# Designing a minibinder against YusO

The target is the putative HTH-type transcriptional regulator YusO from Corynebacterium endometrii.

Target sequence: MHKTKGGKMDNVAEGRRQWAKHNGQESADILASVTSTIRLAQYFVSGGDKSLEPFGITFAQFELLTLLNYARRGYLPMSSIASRLQVPPPSLTHTVRKLEREGLLERTPDPQDKRSLRVSLTDQGTVLLSSATPAFNAFLASLELDSQARETLIEVSARLRGFEI

Starting binder: DDPNPNETPEERDARLDREDFEAGLRDLARRYRRVLRAIRSGKASPDAEILLYALAQRMMSMFQ

The predicted pose of the binder on its target:
């Protein structure tokens, strides 16, 4: 059960087996849980990116555009975006610059704080997001995550990251 | 800046929330009317109906 359909080795299973030899089975099982989660996250990002490829945006860019789409004032400050997406500010700045260059969002100075920039979704970004969202929802549906799997993933993630459900 | 020094923290939060809601709704309504006028005058881009629909949905979502 540790191989893909093509017979390729599941690296998580191999790492678990080797770790157990030197560090005990309980430690190896914990390691496998960690590495499985990392591989699953990569799988989700890769699948999300693939579903959004026809629209010329990545999963991370889609998250940003979606956040702006639901902003009550029609904009968010850069610091608020970084906090809500839980990404480093330099990474956010890079993404915002790229999407602004592509005409999907715009930055404007905050008249009440000269050091702050407001980020808002353009009409073009709104149209693109309206078209991309159904494709992303189809990707989510294709994962076939049953109720128990969804609840387990959400609960474990929140607990380990220090949040309550 | 908060220009009202007699506000409690709770009153300030409520005022800012109302201002956010009002500003957001004004902006969406302005964009909606602009797109609608373009459609009615035959000058709209090919994406205008999609945009009109998306703007309407954004406004509705503000009322939860």
């Amino acid at each position: 059960m540790h191989k893909t359909k093509g017979g390729k080795m599941d690296n998580v299973a191999e790492g678990r087996r080797q770790w157990a030899k030197h560090n005990g089975q309980e430690s190896a099982d914990i390691l496998a849980s960690v590495t499985s989660t990392i591989r699953l996250a990569q799988y989700f990002v890769s699948g999300g990116d693939k579903s959004l490829e026809p629209f010329g945006i990545t999963f991370a860019q889609f998250e940003l555009l979606t956040l702006l789409n639901y902003a009550r004032r029609g904009y968010l400050p850069m610091s608020s975006i970084a906090s809500r997406l839980q990404v480093p500010p330099p990474s956010l700045t890079h993404t915002v610059r790229k999407l602004e260059r592509e005409g999907l969002l715009e930055r404007t100075p905050d008249p009440q704080d000269k050091r702050s920039l407001r980020v808002s979704l353009t009409d073009q970004g709104t149209v693109l997001l309206s078209s991309a969202t159904p494709a992303f929802n189809a990707f989510l549906a294709s994962l076939e995550l049953d109720s128990q799997a969804r609840e387990t993933l959400i609960e474990v993630s929140a607990r380990l990251r220090g949040f309550e459900i | 800046d908060d220009p009202n020094p007699n506000e409690t923290p709770e009153e300030r939060d409520a005022r800012l929330d109302r201002e956010d809601f009002e500003a957001g709704l004004r902006d969406l309504a302005r964009r909606y009317r602009r797109v609608l006028r373009a459609i009615r005058s035959g000058k709209a881009s090919p994406d205008a109906e999609i945009l009109l629909y998306a703007l309407a949905q954004r406004m509705m979502s503000m009322f939860q």

All structures and binding effects here come from computation rather than measurement.

## The binder's helices and N-terminus

Is the Asp20Tyr mutant predicted to be a poorer binder than the starting design? Yes, so the start remains the incumbent, the best design so far. An aromatic ring replaces a negative charge in helix 1, but neither design docks reliably enough for contacts to explain the loss.

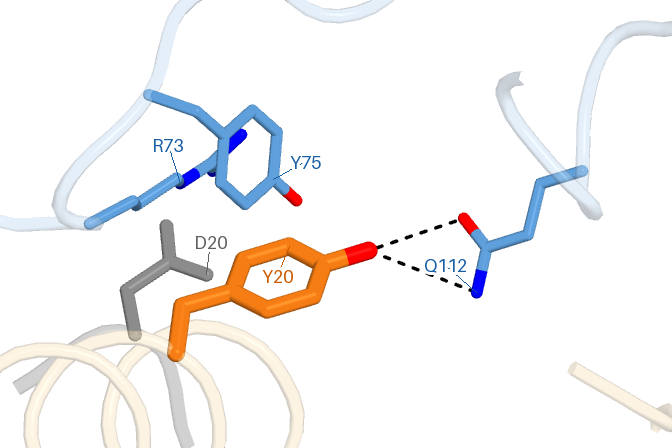
Asp20Tyr, with the old side chain gray, the new one orange, and target Arg73, Tyr75 and Gln112 blue. Dashes in these pictures mark polar contacts in a single prediction; the text follows the consensus of the predictions, so the two can differ.

Does Gly24Met send predicted binding up or down, or leave it flat? Down, and the change is dropped. Helix 1 gains a long, nonpolar side chain where it had none, and the binder's placement stays uncertain.

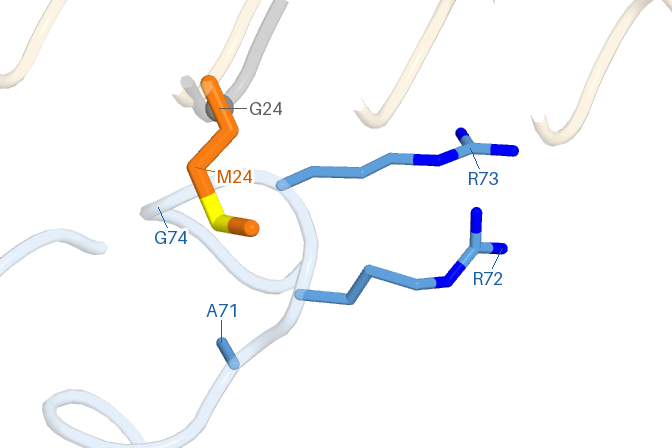
Gly24Met beside target Ala71, Arg72, Arg73 and Gly74.

Is Arg31Val with Leu51His modelled as a better, worse or equivalent binder? Worse, so neither is kept. Helix 1 loses a positive charge and helix 2 a hydrophobic side chain. With both changed together and no dependable complex, neither can be singled out.

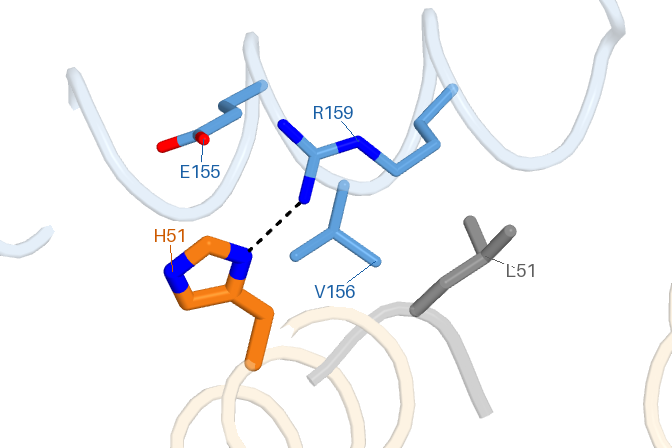
Leu51His near target Glu155, Val156 and Arg159, with the old binder laid onto the new pose.

Which way does predicted binding move with Asp1Glu? It stays about flat, and Asp1 remains. The acid at the binder's N-terminus grows slightly longer, and the docking is still unresolved.

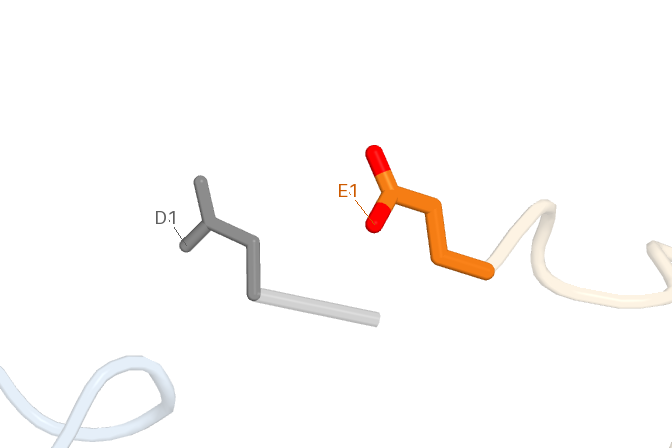
Asp1Glu, with the old binder laid onto the new pose and no target residue nearby.

Is Arg37Glu expected to bind more poorly than the incumbent? No, it is predicted to bind better and becomes the incumbent. The binder now has a definite placement, yet Glu37 in helix 1 makes no lasting contact with the target. The charge reversal may act indirectly, perhaps by easing repulsion in an arginine-rich stretch of the binder.

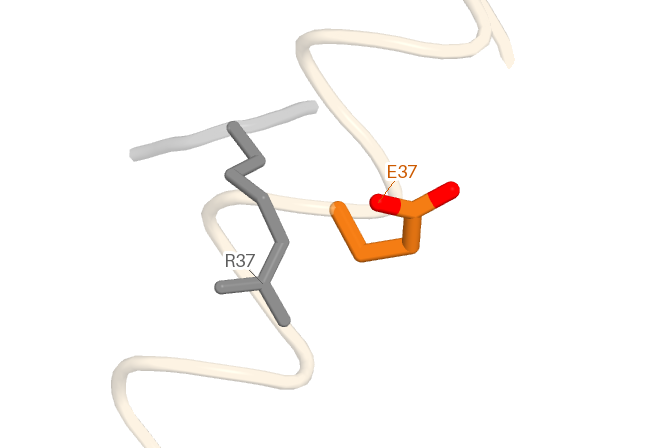
Arg37Glu, with no target residue close enough to show.

## Around the target's Arg72–Arg73 loop

Up, down or flat: what do Asp13Glu and Gly24Asn together do to predicted binding? Up, by a large margin, and both helix 1 changes are carried forward. Asp13 had no steady partner, whereas the longer Glu13 forms a salt bridge with target Arg73. Gly24 only grazed target Arg72 and Arg73, whereas Asn24 hydrogen-bonds to the Arg72 backbone and rests against Arg73 and Gly74.

The binder also shifts. Its Arg12 gains a hydrogen bond to target Gln112, and its Asp17 moves its salt bridge from target Arg72 to Arg73, while its Asp20 and Ala23 lose their hold on Arg73. Acids and an amide plausibly suit this basic loop, but neither change earns the credit alone.

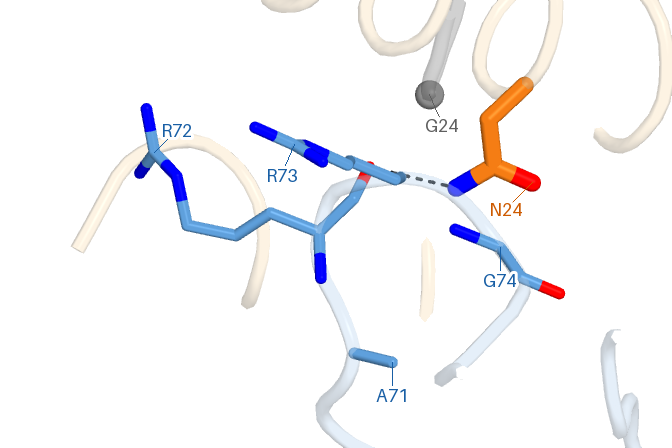
Gly24Asn beside target Ala71, Arg72, Arg73 and Gly74.

Is Asp17Glu a better, worse or equivalent binder in the model? Better, and it becomes the incumbent. Glu17 in helix 1 still lies against target Arg73 but gives up the salt bridge, which binder Asp20 regains. The longer side chain may let the binder's acids arrange themselves better around that arginine.

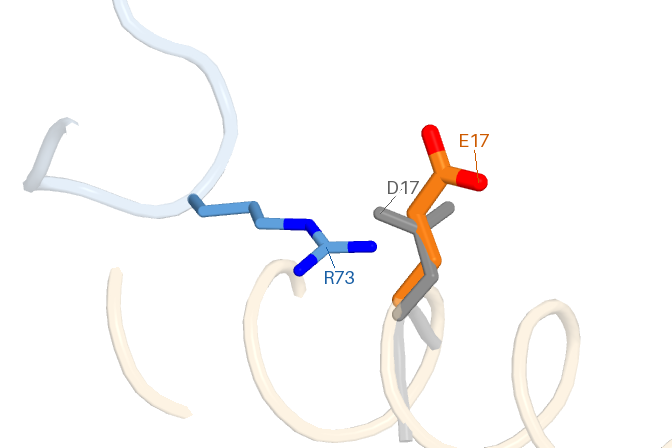
Asp17Glu beside target Arg73.

Where does Gln64Met take predicted binding? Essentially nowhere, so Gln64 stays. This C-terminal binder residue only brushes target Arg72, and methionine finds no lasting contact, so little seems to be at stake.

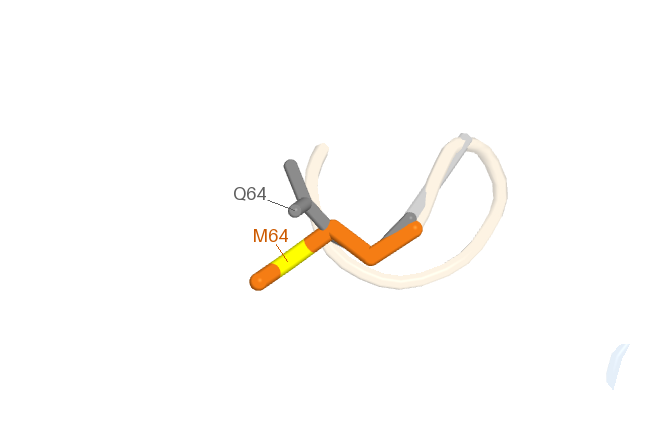
Gln64Met, with no target residue close enough to show.

## Across the target's Asp123–Ser130 helix and Arg73 loop

Is Asp47Ile predicted to be a poorer binder than the incumbent? Yes, far poorer, and it is discarded. Either side chain in helix 2 rests on target Val127, but in the mutant, binder Ile50 loses its contact with that valine. Although isoleucine looks a natural partner for valine, it may disturb the start of the helix, where aspartate is often favorable.

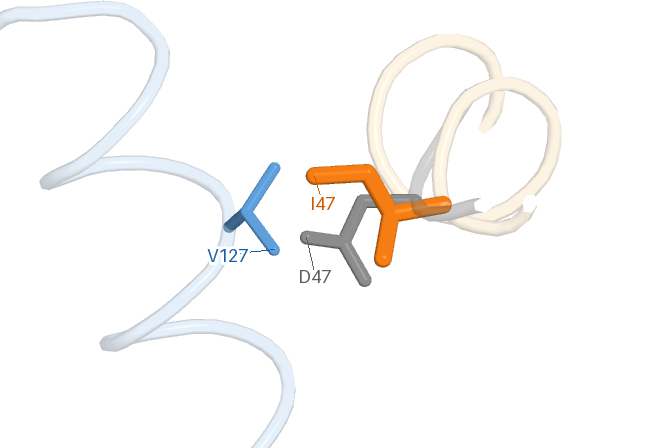
Asp47Ile beside target Val127.

Is computed binding up, down or flat with Glu17Lys? Down, so Glu17 stays. Both side chains lie against target Arg73, but lysine puts a positive charge beside another, making repulsion a likely cause.

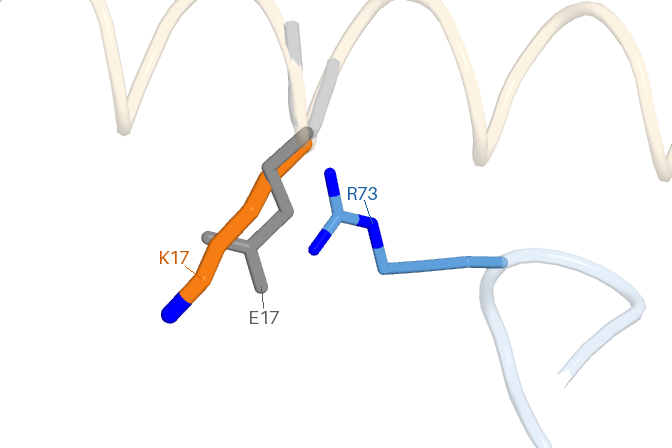
Glu17Lys beside target Arg73.

Do Glu17Met and Arg31Tyr give a better, worse or equivalent predicted binder? A far worse one, and neither is kept. In the incumbent, Glu17 leans on target Arg73 and Arg31 forms a salt bridge with target Asp123. The mutant cannot be placed reliably. Losing either complementary charge could be responsible.

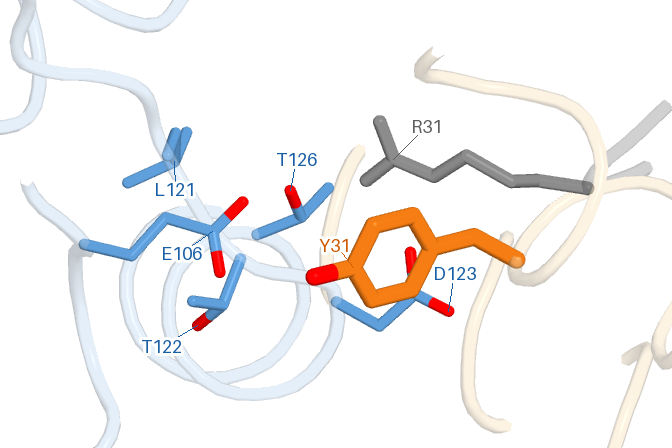
Arg31Tyr near target Leu121, Asp123 and Thr126, with the mutant laid onto the earlier design's pose.

In which direction does Leu51Val move predicted binding? Sharply downward, and the incumbent stands. From helix 2, Leu51 spans target Asp123, Thr126 and Val127. Valine reaches only Val127, and binder Asp47 and Ile50 lose touch with that residue. Leucine's extra reach probably helps seat the whole patch.

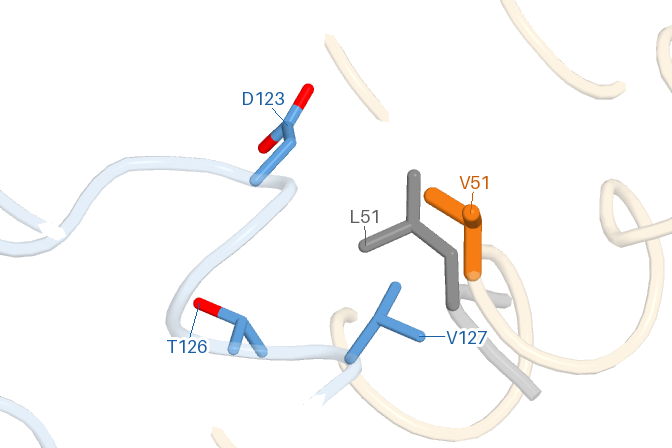
Leu51Val beside target Asp123, Thr126 and Val127.

Is the mutant with Arg12Asn and Met62Ile modelled as a poorer binder? Yes, much poorer, so both are dropped. In helix 1, Asn12 loses the arginine's hydrogen bond to target Gln112. In helix 2, Ile62 keeps the backbone hydrogen bond to target Arg72 and adds packing there, while binder Arg58 gains a hydrogen bond to target Asn69. The lost bond may outweigh these gains, but the changes are not tested separately.

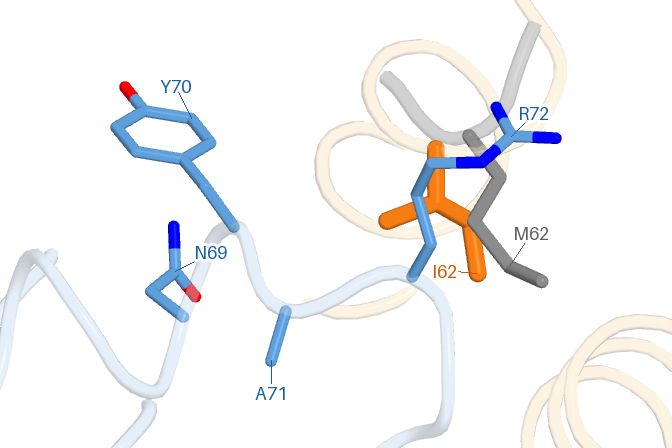
Met62Ile beside target Asn69, Tyr70, Ala71 and Arg72.

Up, down or flat: how does Leu51Gln affect predicted binding? Far down, and Leu51 stays. Leucine's fit against target Asp123, Thr126 and Val127 gives way to uncertain docking. Glutamine has length but is polar, and valine is nonpolar but short, which suggests that this site needs both reach and hydrophobicity.

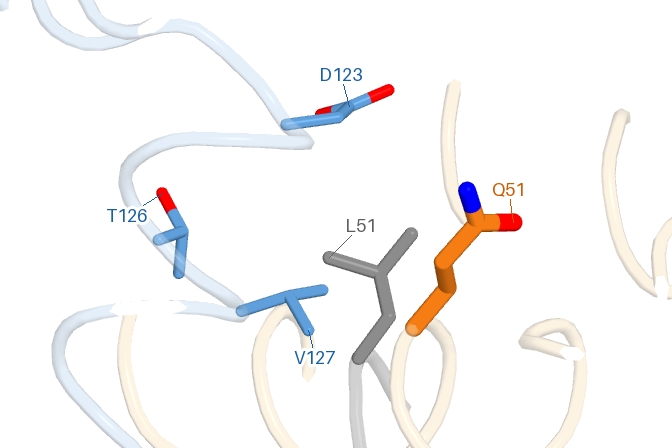
Leu51Gln beside target Asp123, Thr126 and Val127.

Is Phe21Gln with Ala54Ser expected to be better, worse or equivalent? Far worse, and neither is carried forward. Gln21 in helix 1 touches target Arg72, as phenylalanine did. In helix 2, Ser54 hydrogen-bonds to target Ser130, which alanine only grazed, and Ser61 gains a backbone hydrogen bond to target Arg72. However, binder Glu13 and Asp20 lose their salt bridges to target Arg73, and binder Arg58 leaves target Leu121. The new bonds apparently fail to repay these losses, whichever change causes them.

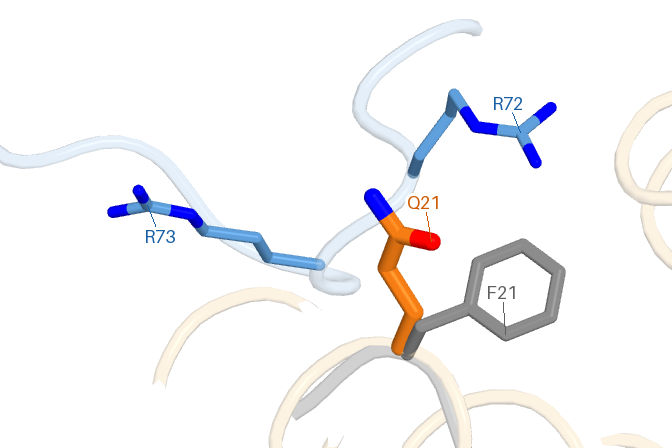
Phe21Gln beside target Arg72 and Arg73.

## Near target Thr126 and Gln112

Which way does computed binding go with Arg58His? Steeply downward, so Arg58 stays. This helix 2 arginine lies against target Asn69 and Leu121 and hydrogen-bonds to Thr126. With histidine, no trustworthy complex emerges. The shorter, mostly neutral ring probably cannot span the same partners.

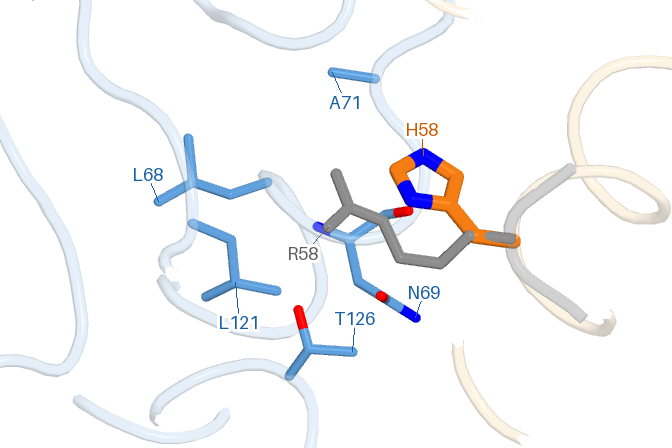
Arg58His near target Asn69, Leu121 and Thr126.

Is Asp1Ala predicted to be a poorer binder? No, it is about equivalent, and the incumbent stands. Binder Asp1 only skims target Gln112, and alanine has no steady contact. As with Asp1Glu, the terminus appears to matter little.

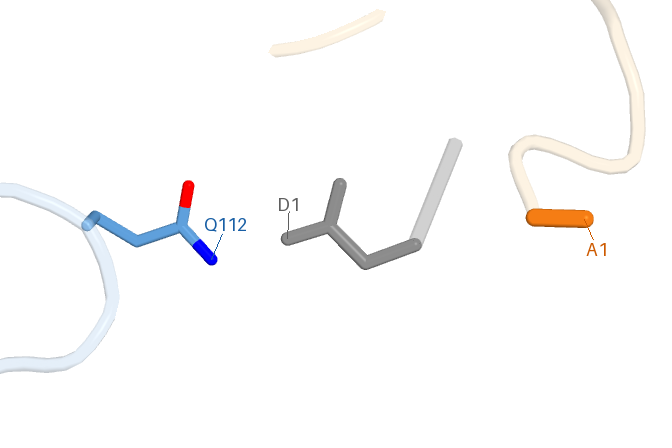
Asp1Ala near target Gln112.

Does Ala54Gln leave modelled binding up, down or flat? Far down, so Ala54 stays. This helix 2 alanine lightly touches target Thr126 and Ser130, while the glutamine mutant has no settled placement. There may be too little room here for a large side chain.

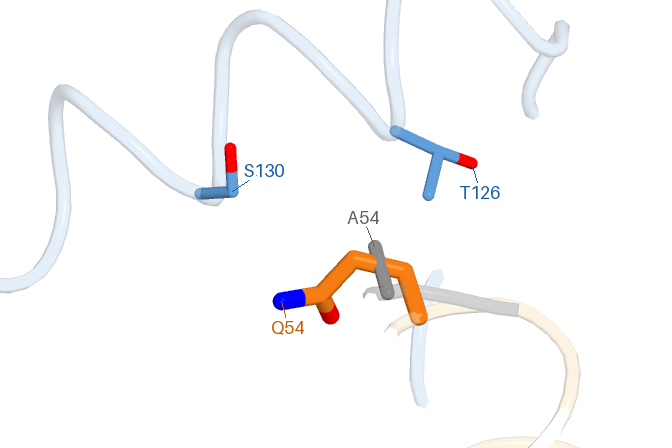
Ala54Gln beside target Thr126 and Ser130.

Is Arg58Ala a better, worse or equivalent predicted binder? Far worse, and it is discarded. Alanine keeps none of the arginine's contacts with target Asn69, Leu121 and Thr126, and binder Ser61 also comes away from target Tyr70. Together with Arg58His, this suggests a need for arginine's length and hydrogen-bonding tip.

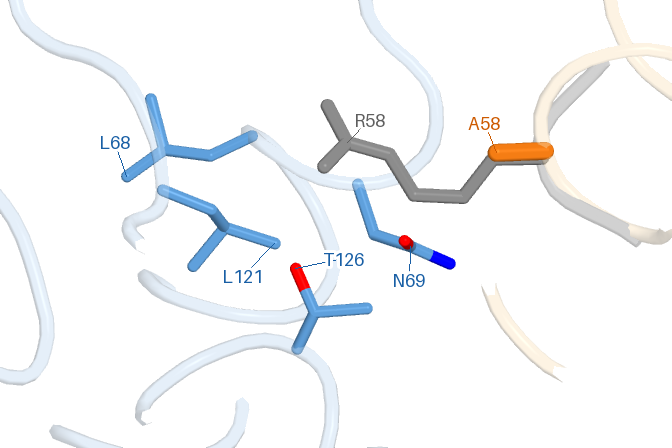
Arg58Ala near target Leu68, Asn69, Leu121 and Thr126.

## The whole interface

The best design overall carries Asp13Glu, Asp17Glu, Gly24Asn and Arg37Glu. It is predicted to bind far better than the start, with a confidently modelled interface.

Final binder: DDPNPNETPEEREARLEREDFEANLRDLARRYRRVLEAIRSGKASPDAEILLYALAQRMMSMFQ

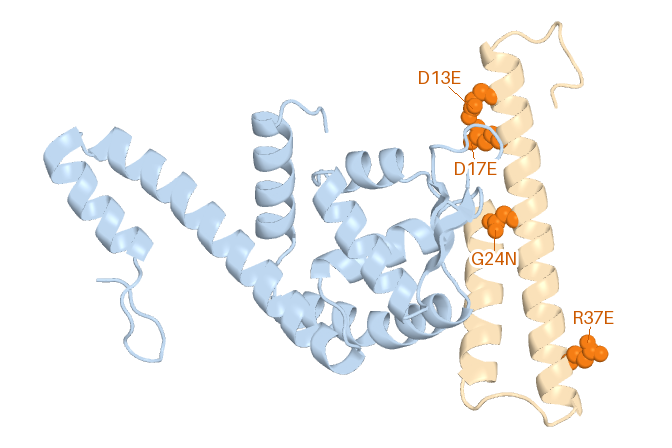
The final complex, with the target pale blue, the binder pale orange and side chains that differ from the start as orange spheres.

In binder helix 1, the predictions favor acids around target Arg73: Glu13 and Asp20 form salt bridges, with Glu17 alongside, and Asp20 also hydrogen-bonds to target Tyr75. Binder Phe21 offers target Arg72 an aromatic surface, and Asn24 offers its backbone an amide. On the flanks, binder Arg12 reaches target Gln112 and binder Arg31 pairs with target Asp123. The residues at 12, 13, 21 and 31, and asparagine at 24, are tested only in paired changes, so their individual worth is uncertain. Binder Glu37 is favored despite having no steady contact.

In helix 2, the predictions favor Asp47 and Ile50 against target Val127, a hydrophobic leucine at 51, a small alanine at 54 and a long arginine at 58. Binder Ser61 and Met62 meet target Tyr70 and Arg72, while the binder's termini appear tolerant. The predictions argue against a positive charge at binder position 17, isoleucine at 47, a shorter or polar residue at 51, bulk at 54 and a shorter side chain at 58.